Engineer: The target is a DUF1971 domain-containing protein from Sphingomonadales.

Target sequence: MTEPYKSTPEFDQDSLPDALRKAHSTKEGVWGLLVVGKGAVRLVFHEPRREVSVRPGQPAVIPPQAVHHVETDGPMLMHVEFHTHDPSSAAG

Starting nanobody, numbered sequentially: EVQLVESGGGLVQAGGSLRLSCAASGFTVDDEQMTWYRQAPGKEREWVAAIFYGGRTAYADSVKGRFTISRDNSKNTVYLQMNSLKPEDTAVYYCNVLEIDEHGKLTEYWGQGTQVTVSS

Predicted structure:
């Protein structure tokens, strides 16, 4: 269980910023963790192209520098946590 | 304090080229994700191209191979080189920066836009 060094505010289907809807990438060495509190989102990685459905209790890891975006398909609540290490490796 | 000023738009014939500039102040362009969007009258804003940390770039399918995003850190400026322009490229082009502060708050800043008109 690692703790993030910072986290975004909570977003809903209306407040999700355009950059996250279209294309975003974290800095070198920065891992994202997409956490859904309500509903579901689709996390889409651009290269190689793959999609991940993210639901409550099943957070998704965003590796450093991976170009991605988030698609919404109805009401949802999410936030992104920022880590300096792979958060899945410490989850156990 | 963050400001973005687009320039370089104009009227050009199909097949022509333009280079748009986005002069930034209040931050260093090398430190942030920078994006070009465009919006034609009566349409939703369309994502065009982005340049990320480390210089990686991404493009919308409609502009791949014709447009190139780049930056010049010495001038704190991001460019969009637009080649082989088509009438459907006609739009106001906007520069955008995404800033994530030390607390995780995301803020997007926008320029005023520069008009590109491509005649057939």
């Amino acid at each position: 269980m690692t703790e993030p060094y910072k986290s975004t505010p909570e977003f809903d289907q209306d407040s999700l910023p355009d950059a996250l809807r279209k294309a975003h990438s974290t800095k070198e060495g920065v891992w994202g963790l997409l956490v859904v509190g309500k509903g579901a989102v689709r996390l889409v990685f651009h290269e190689p192209r793959r999609e991940v459905s993210v639901r409550p209790g099943q957070p998704a890891v965003i590796p450093p520098q991976a170009v991605h975006h988030v698609e919404t398909d109805g009401p949802m609540l999410m936030h992104v946590e920022f880590h300096t290490h792979d958060p899945s490796s410490a989850a156990g | 304090e963050v400001q973005l000023v687009e320039s370089g738009g104009g009227l050009v014939q199909a097949g022509g080229s333009l280079r748009l500039s986005c002069a930034a102040s209040g931050f260093t362009v090398d430190d942030e994700q920078m994006t070009w969007y465009r919006q034609a009258p009566g349409k939703e804003r369309e994502w065009v191209a982005a340049i990320f940390y480390g210089g990686r770039t991404a493009y919308a399918d409609s502009v791949k191979g014709r447009f190139t995003i780049s930056r010049d850190n010495s001038k704190n400026t991001v460019y969009l080189q637009m080649n082989s322009l088509k009438p459907e490229d006609t739009a106001v082009y906007y520069c955008n920066v995404l800033e994530i502060d030390e607390h995780g708050k995301l803020t997007e800043y926008w320029g005023q836009g520069t008009q590109v008109t491509v005649s057939s």

Analyst: Nothing here is measured; all structures and effects on binding are computed.

Engineer: The first trial changes the binder's CDR3: L to Y at position 98, I to V at 100, G to D at 104 and E to Q at 108. What happens?

Analyst: Predicted affinity falls sharply, and the start remains the reference. There, L98 rests on the target's A19 and H24, I100 on its F82, and E108 hydrogen-bonds to its backbone at D18 and A19. The variant has no reliable pose, so the cause is unclear.

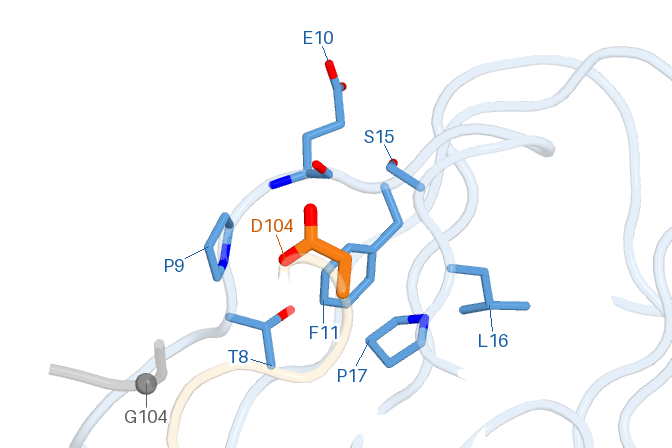
G to D at 104, overlaid on the earlier pose near target T8, P9 and F11, with the old side chain gray, the new orange and target residues blue. In every panel, a dashed line is a polar contact in that particular model; the text follows the consensus of the predictions, so the two can differ.

Engineer: What about L to F at position 98 with L to P at 106?

Analyst: The pair is predicted to strengthen binding greatly and becomes the reference. F98 keeps the target's A19 and H24 and also reaches P17. P106 trades target T8 and L20 for P9 while retaining F11 and P17. Both rings plausibly suit this largely nonpolar patch, though their contributions can't be separated.

Around the target's acidic D18, binder Y37 gains a hydrogen bond, R45 loses a salt bridge, and E108 loses both a backbone bond and a like-charge encounter. Binder I100 also gains a backbone bond to target K6.

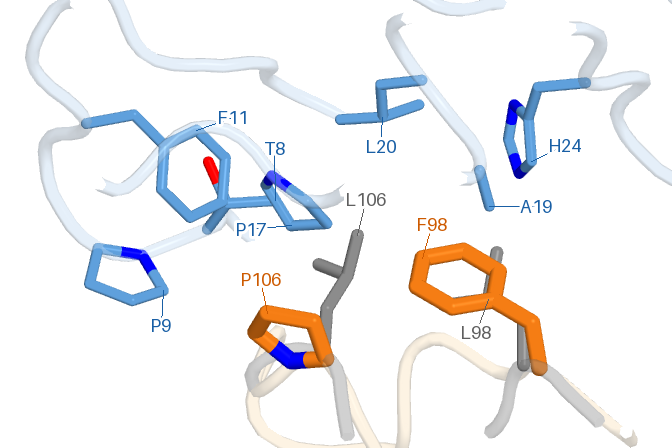
L to F at 98 and L to P at 106, with target P9, F11, P17, A19 and H24.

Engineer: Next is G to A at position 54, in CDR2, with F to Y at 98.

Analyst: That is computed to be strongly unfavorable. A54 only grazes target Q65, as glycine does, and Y98 keeps phenylalanine's partners, while binder I100 loses target T8. The added hydroxyl may be costly in nonpolar surroundings, but the contacts explain little.

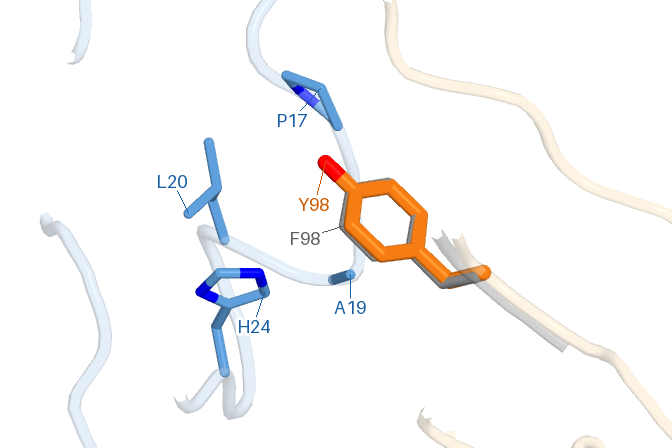
F to Y at 98, with target P17, A19, L20 and H24.

Engineer: And Y to W at position 53, in CDR2, plus G to A at 104?

Analyst: Predicted affinity decreases steeply. Tryptophan extends the contact from target K27 to S25 and T26, while A104 skims only P9, where glycine skims K6 through P9. Binder Y37 loses its bond to target D18, and R56 its packing on Q65 and V67. Losses elsewhere may outweigh the larger ring's reach.

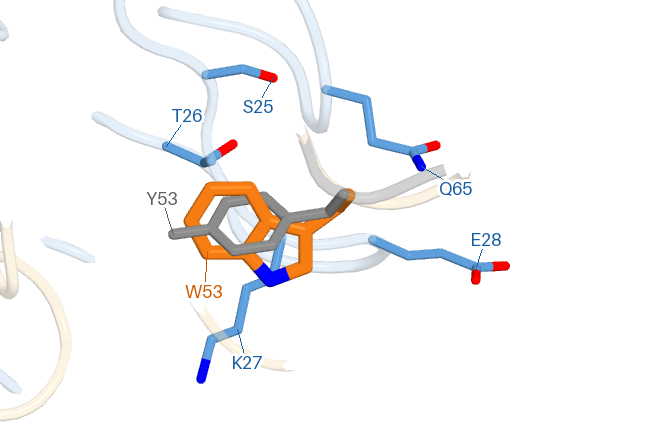
Y to W at 53, with target S25, T26 and K27.

Engineer: How about D to S at position 31, F to Y at 52, R to W at 56 and F to W at 98?

Analyst: They are predicted to be very damaging, with no dependable pose. In the reference, D31 in CDR1 bonds through its backbone to target K27, F52 covers target A23 through S25 and V67, and R56 bonds to the backbone of target Q65. Bulkier rings might crowd these sites.

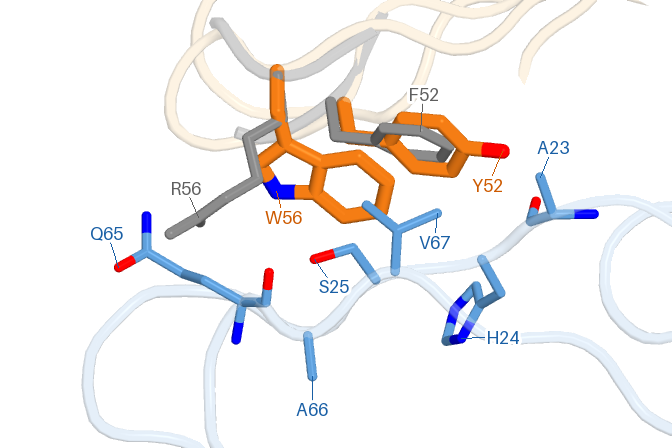
R to W at 56 and F to Y at 52, overlaid on the earlier pose by target H24, Q65 and V67.

Engineer: Take F to I at position 52, Y to V at 53, D to E at 101 and G to N at 104.

Analyst: Predicted affinity drops a long way. I52 loses target A23, V53 retains K27, and N104 has no lasting contact. The longer E101 adds target K27, V30 and F82, but binder Y37 loses its bond to D18. Added contacts don't ensure a better prediction.

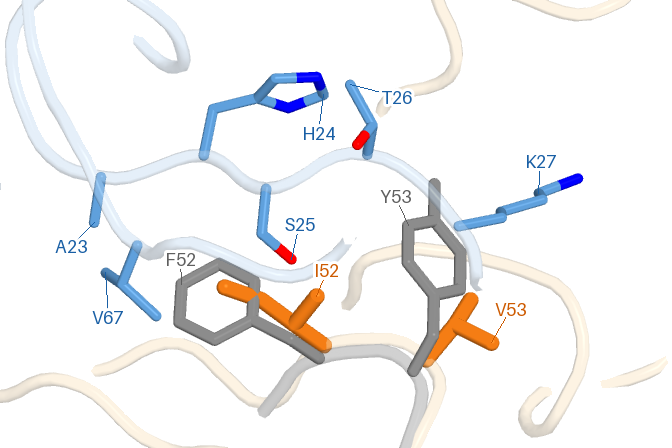
F to I at 52 and Y to V at 53, with target A23, H24, K27 and V67.

Engineer: What does F to L at position 98 do alongside D to F at 101?

Analyst: It is predicted to weaken binding greatly. L98 lets go of target H24, and F101 lies against K6 and F82 without the former backbone bond to K6. The binder shifts, regaining R45's salt bridge to target D18 but losing the D31 and Y37 hydrogen bonds. Either mutation could drive that movement.

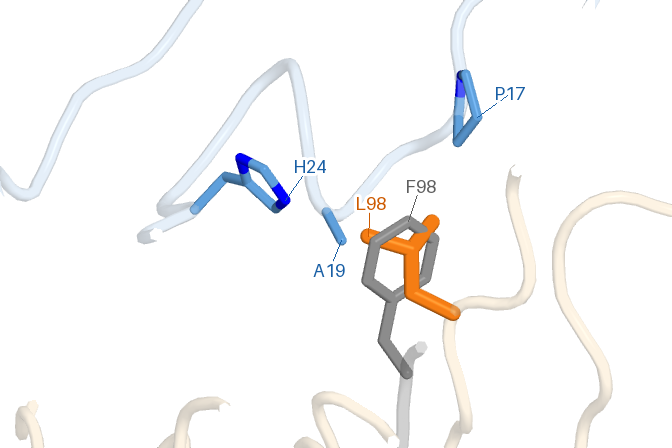
F to L at 98, with target P17, A19 and H24.

Engineer: Then D to N at position 31, Y to F at 53, A to V at 58 and F to L at 98?

Analyst: The set is computed to be highly unfavorable. N31 keeps the backbone bond to target K27, F53 adds T26 and V58 reaches V67. However, L98 loses target P17, binder I100 loses K6 and T8, and binder E108 again approaches the like-charged D18. Leucine may support CDR3 less well than phenylalanine.

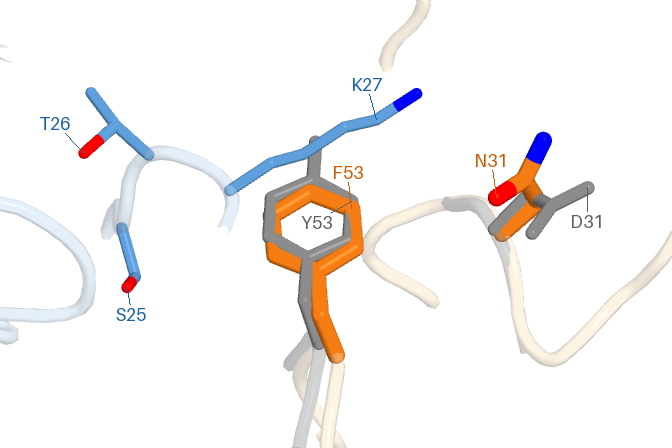
Y to F at 53 and D to N at 31, with target S25, T26 and K27.

Engineer: What follows from F to I at position 98 and G to N at 104?

Analyst: A large fall in predicted affinity, and no trustworthy pose. Isoleucine may not reproduce the flat ring's fit across target P17, A19 and H24. Glycine barely meets the target, but might allow a loop shape that other residues resist.

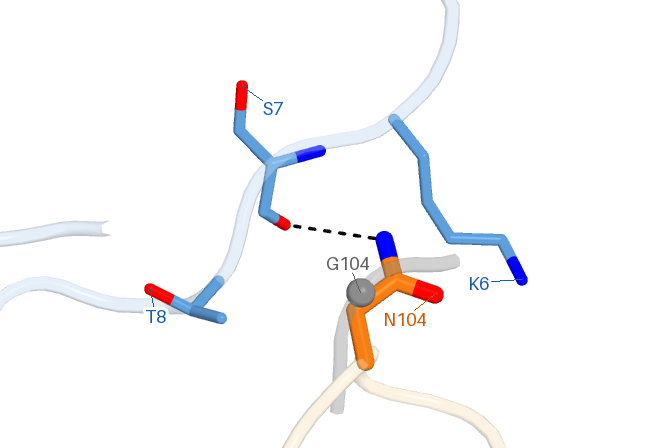
G to N at 104, with target K6, S7 and T8.

Engineer: Suppose we have E to P at position 32 and K to P at 105.

Analyst: Together they are predicted to be severely damaging, leaving the pose uncertain. Binder E32 and K105 only brush target K27 and P9, respectively. Proline restricts the backbone and removes an amide hydrogen, so loop distortion is a possible cause.

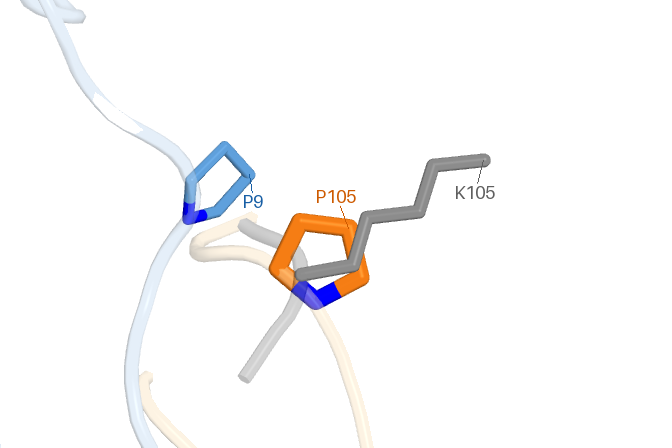
K to P at 105, with target P9.

Engineer: And Y to H at position 53 with F to H at 98?

Analyst: Predicted affinity decreases greatly, and no pose is convincing. Smaller, more polar rings may be poor substitutes against the hydrocarbon stem of target K27 and the patch around P17 and A19.

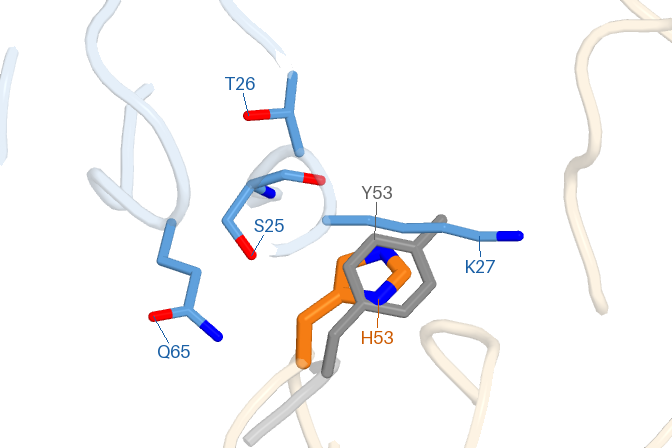
Y to H at 53, with target S25, T26, K27 and Q65.

Engineer: Next come E to D at position 32, Y to L at 53, E to Q at 102 and G to D at 104.

Analyst: These are predicted to weaken binding substantially. L53 still meets target K27, Q102 grazes S7 instead of K6, and neither new aspartate holds a contact. The binder moves, and its D31 and Y37 hydrogen bonds vanish. Restoring R45's salt bridge to target D18 again appears insufficient.

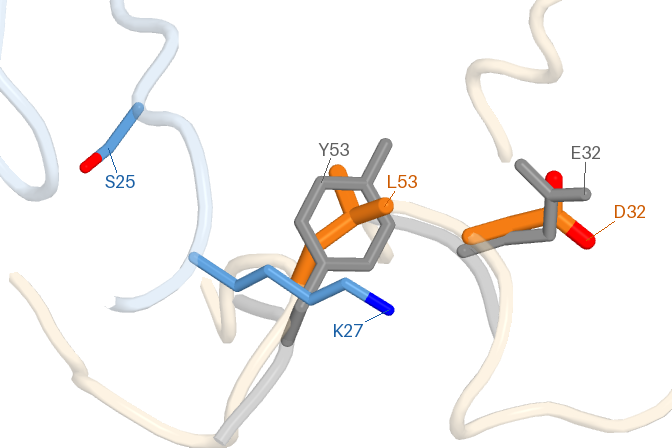
Y to L at 53 and E to D at 32, by target S25 and K27, with the old binder overlaid on the new pose.

Engineer: How does R to Y at position 56 fare with F to Y at 98?

Analyst: It is computed to be very unfavorable, despite a new salt bridge from binder E32 to target K27. Y56 keeps target V67 but loses Q65. Y98 keeps its partners, and binder I100 again loses target T8. That repetition casts suspicion on the hydroxyl without isolating it.

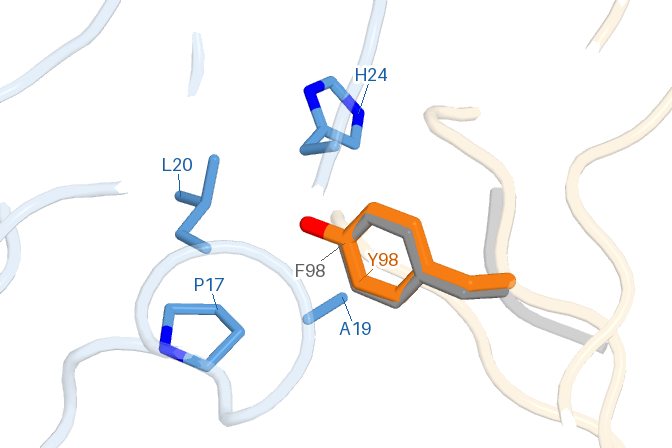
F to Y at 98, beside target P17, A19, L20 and H24.

Engineer: What about F to N at position 52 and F to L at 98?

Analyst: Predicted affinity falls heavily, with no credible pose. Both rings flanking target H24 are gone, and polar asparagine probably suits the target's A23 and V67 poorly.

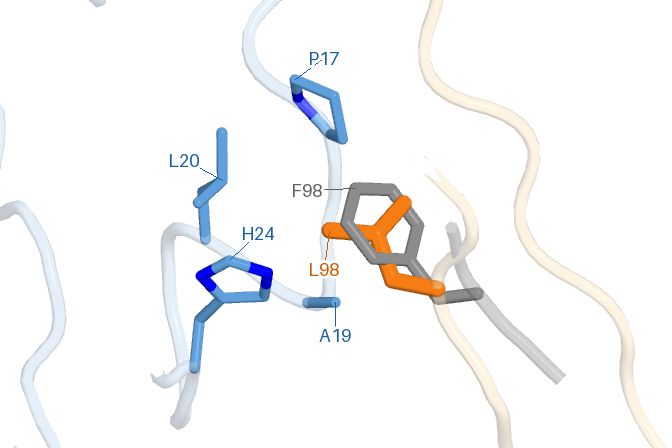
F to L at 98, beside target P17, A19, L20 and H24.

Engineer: Now D to E at position 30, E to Y at 32, Q to E at 33 and F to L at 52.

Analyst: Predicted affinity rises, and this becomes the reference. Neither E30 nor Y32 has a steady target contact. E33 keeps glutamine's packing on target H24 and bond to the S25 backbone, gives up the A23 backbone bond, and adds another to S25, whose hydroxyl should suit a carboxylate.

L52 releases target S25 but keeps A23, H24 and V67, perhaps making room for E33. Binder F98 gains target L20, while the D31 and Y37 hydrogen bonds disappear. The credit belongs to the set as a whole.

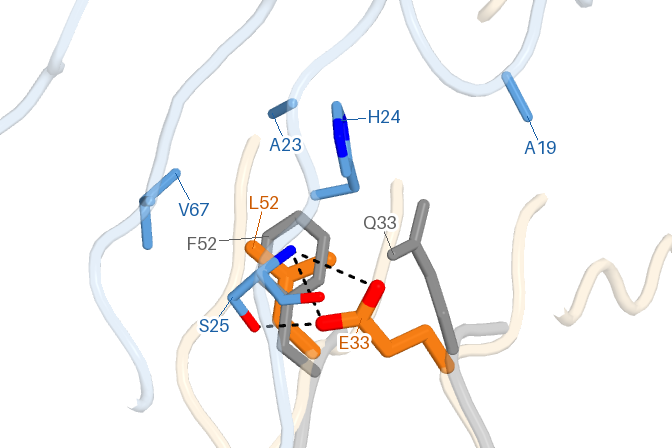
F to L at 52 and Q to E at 33, with target A23, H24, S25 and V67.

Engineer: From there, what of Y to D at position 53 and G to I at 104?

Analyst: They are predicted to be strongly damaging. Y53 now spans target S25 through K27; aspartate keeps only K27 and bonds to the E28 backbone. I104 merely brushes target T8 and P9. Binder E33 trades a bond to target S25 for one to H24, and F98 loses L20. Reduced packing may contribute.

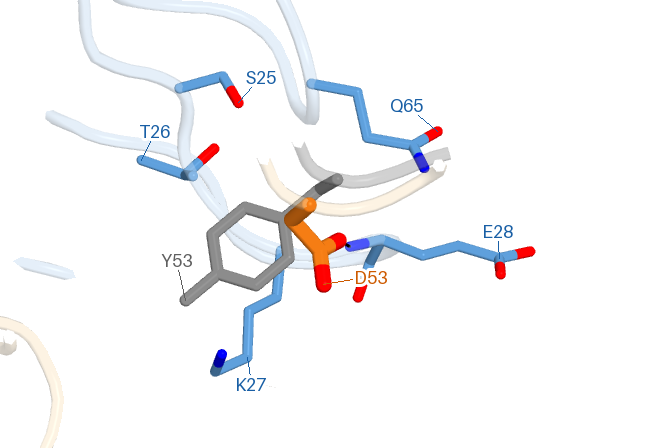
Y to D at 53, with target S25, T26, K27 and E28.

Engineer: And E to K at position 33, I to T at 100, G to M at 104 and P to G at 106?

Analyst: Predicted affinity decreases drastically, and no pose is reliable. Lysine cannot accept hydrogen bonds from target S25 as glutamate can, threonine offers target F82 less nonpolar surface, and glycine removes the ring lying on P9, F11 and P17. Any of these could matter.

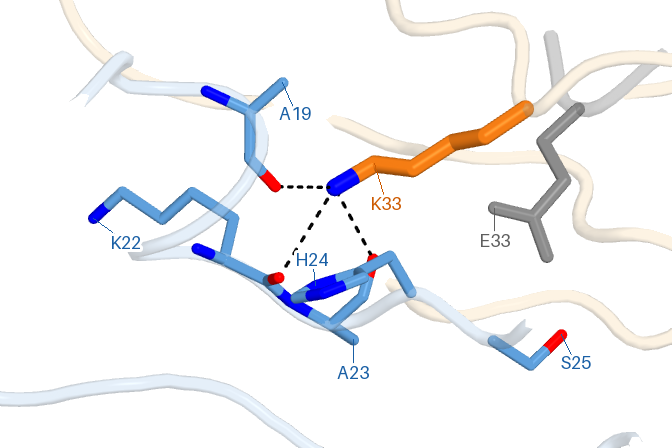
E to K at 33, with target A23, H24 and S25.

Engineer: What happens with E to M at position 102 and G to M at 104?

Analyst: The pair is predicted to weaken binding considerably. M102 only skims target K6, like the glutamate, and M104 only P9. Meanwhile binder F98 loses target L20 and I100 loses F82, suggesting that peripheral mutations can disturb the loop's packing.

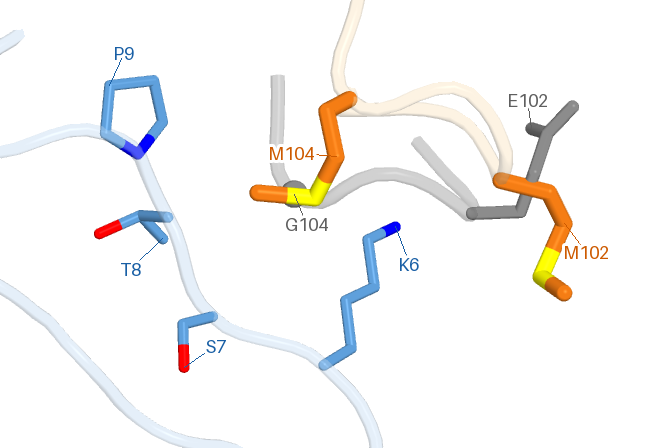
E to M at 102 and G to M at 104, with target K6 through P9.

Engineer: Which design is best overall?

Analyst: The one from trial 15, carrying E30, Y32, E33, L52, F98 and P106. Its predicted affinity is far above the start's, and its interface is modelled with confidence.

Final sequence: EVQLVESGGGLVQAGGSLRLSCAASGFTVEDYEMTWYRQAPGKEREWVAAILYGGRTAYADSVKGRFTISRDNSKNTVYLQMNSLKPEDTAVYYCNVFEIDEHGKPTEYWGQGTQVTVSS

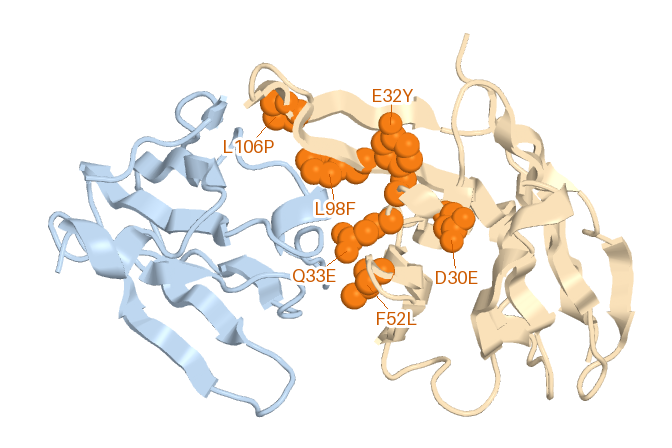
The final complex, with the target pale blue, the binder pale orange and side chains differing from the start as orange spheres.

Engineer: So what does this target want from a binder?

Analyst: The predictions favor nonpolar packing by CDR3: F98 on target P17, A19 and L20, P106 on P9, F11 and P17, and I100 on T8 and F82. The backbones of binder I100 and D101 bond to target K6.

Along the target's K22 to K27 loop, they favor a hydrogen-bond acceptor, E33, at S25. Around it sit framework W47 on target K22 and A23, nonpolar L52 on A23, H24 and V67, and aromatic Y53 across S25 through K27.

They disfavor variants replacing binder F98, Y53 or G104, or placing proline at 32 and 105, lysine at 33 or asparagine at 52. These mutations always come with others, so each individual preference remains an inference.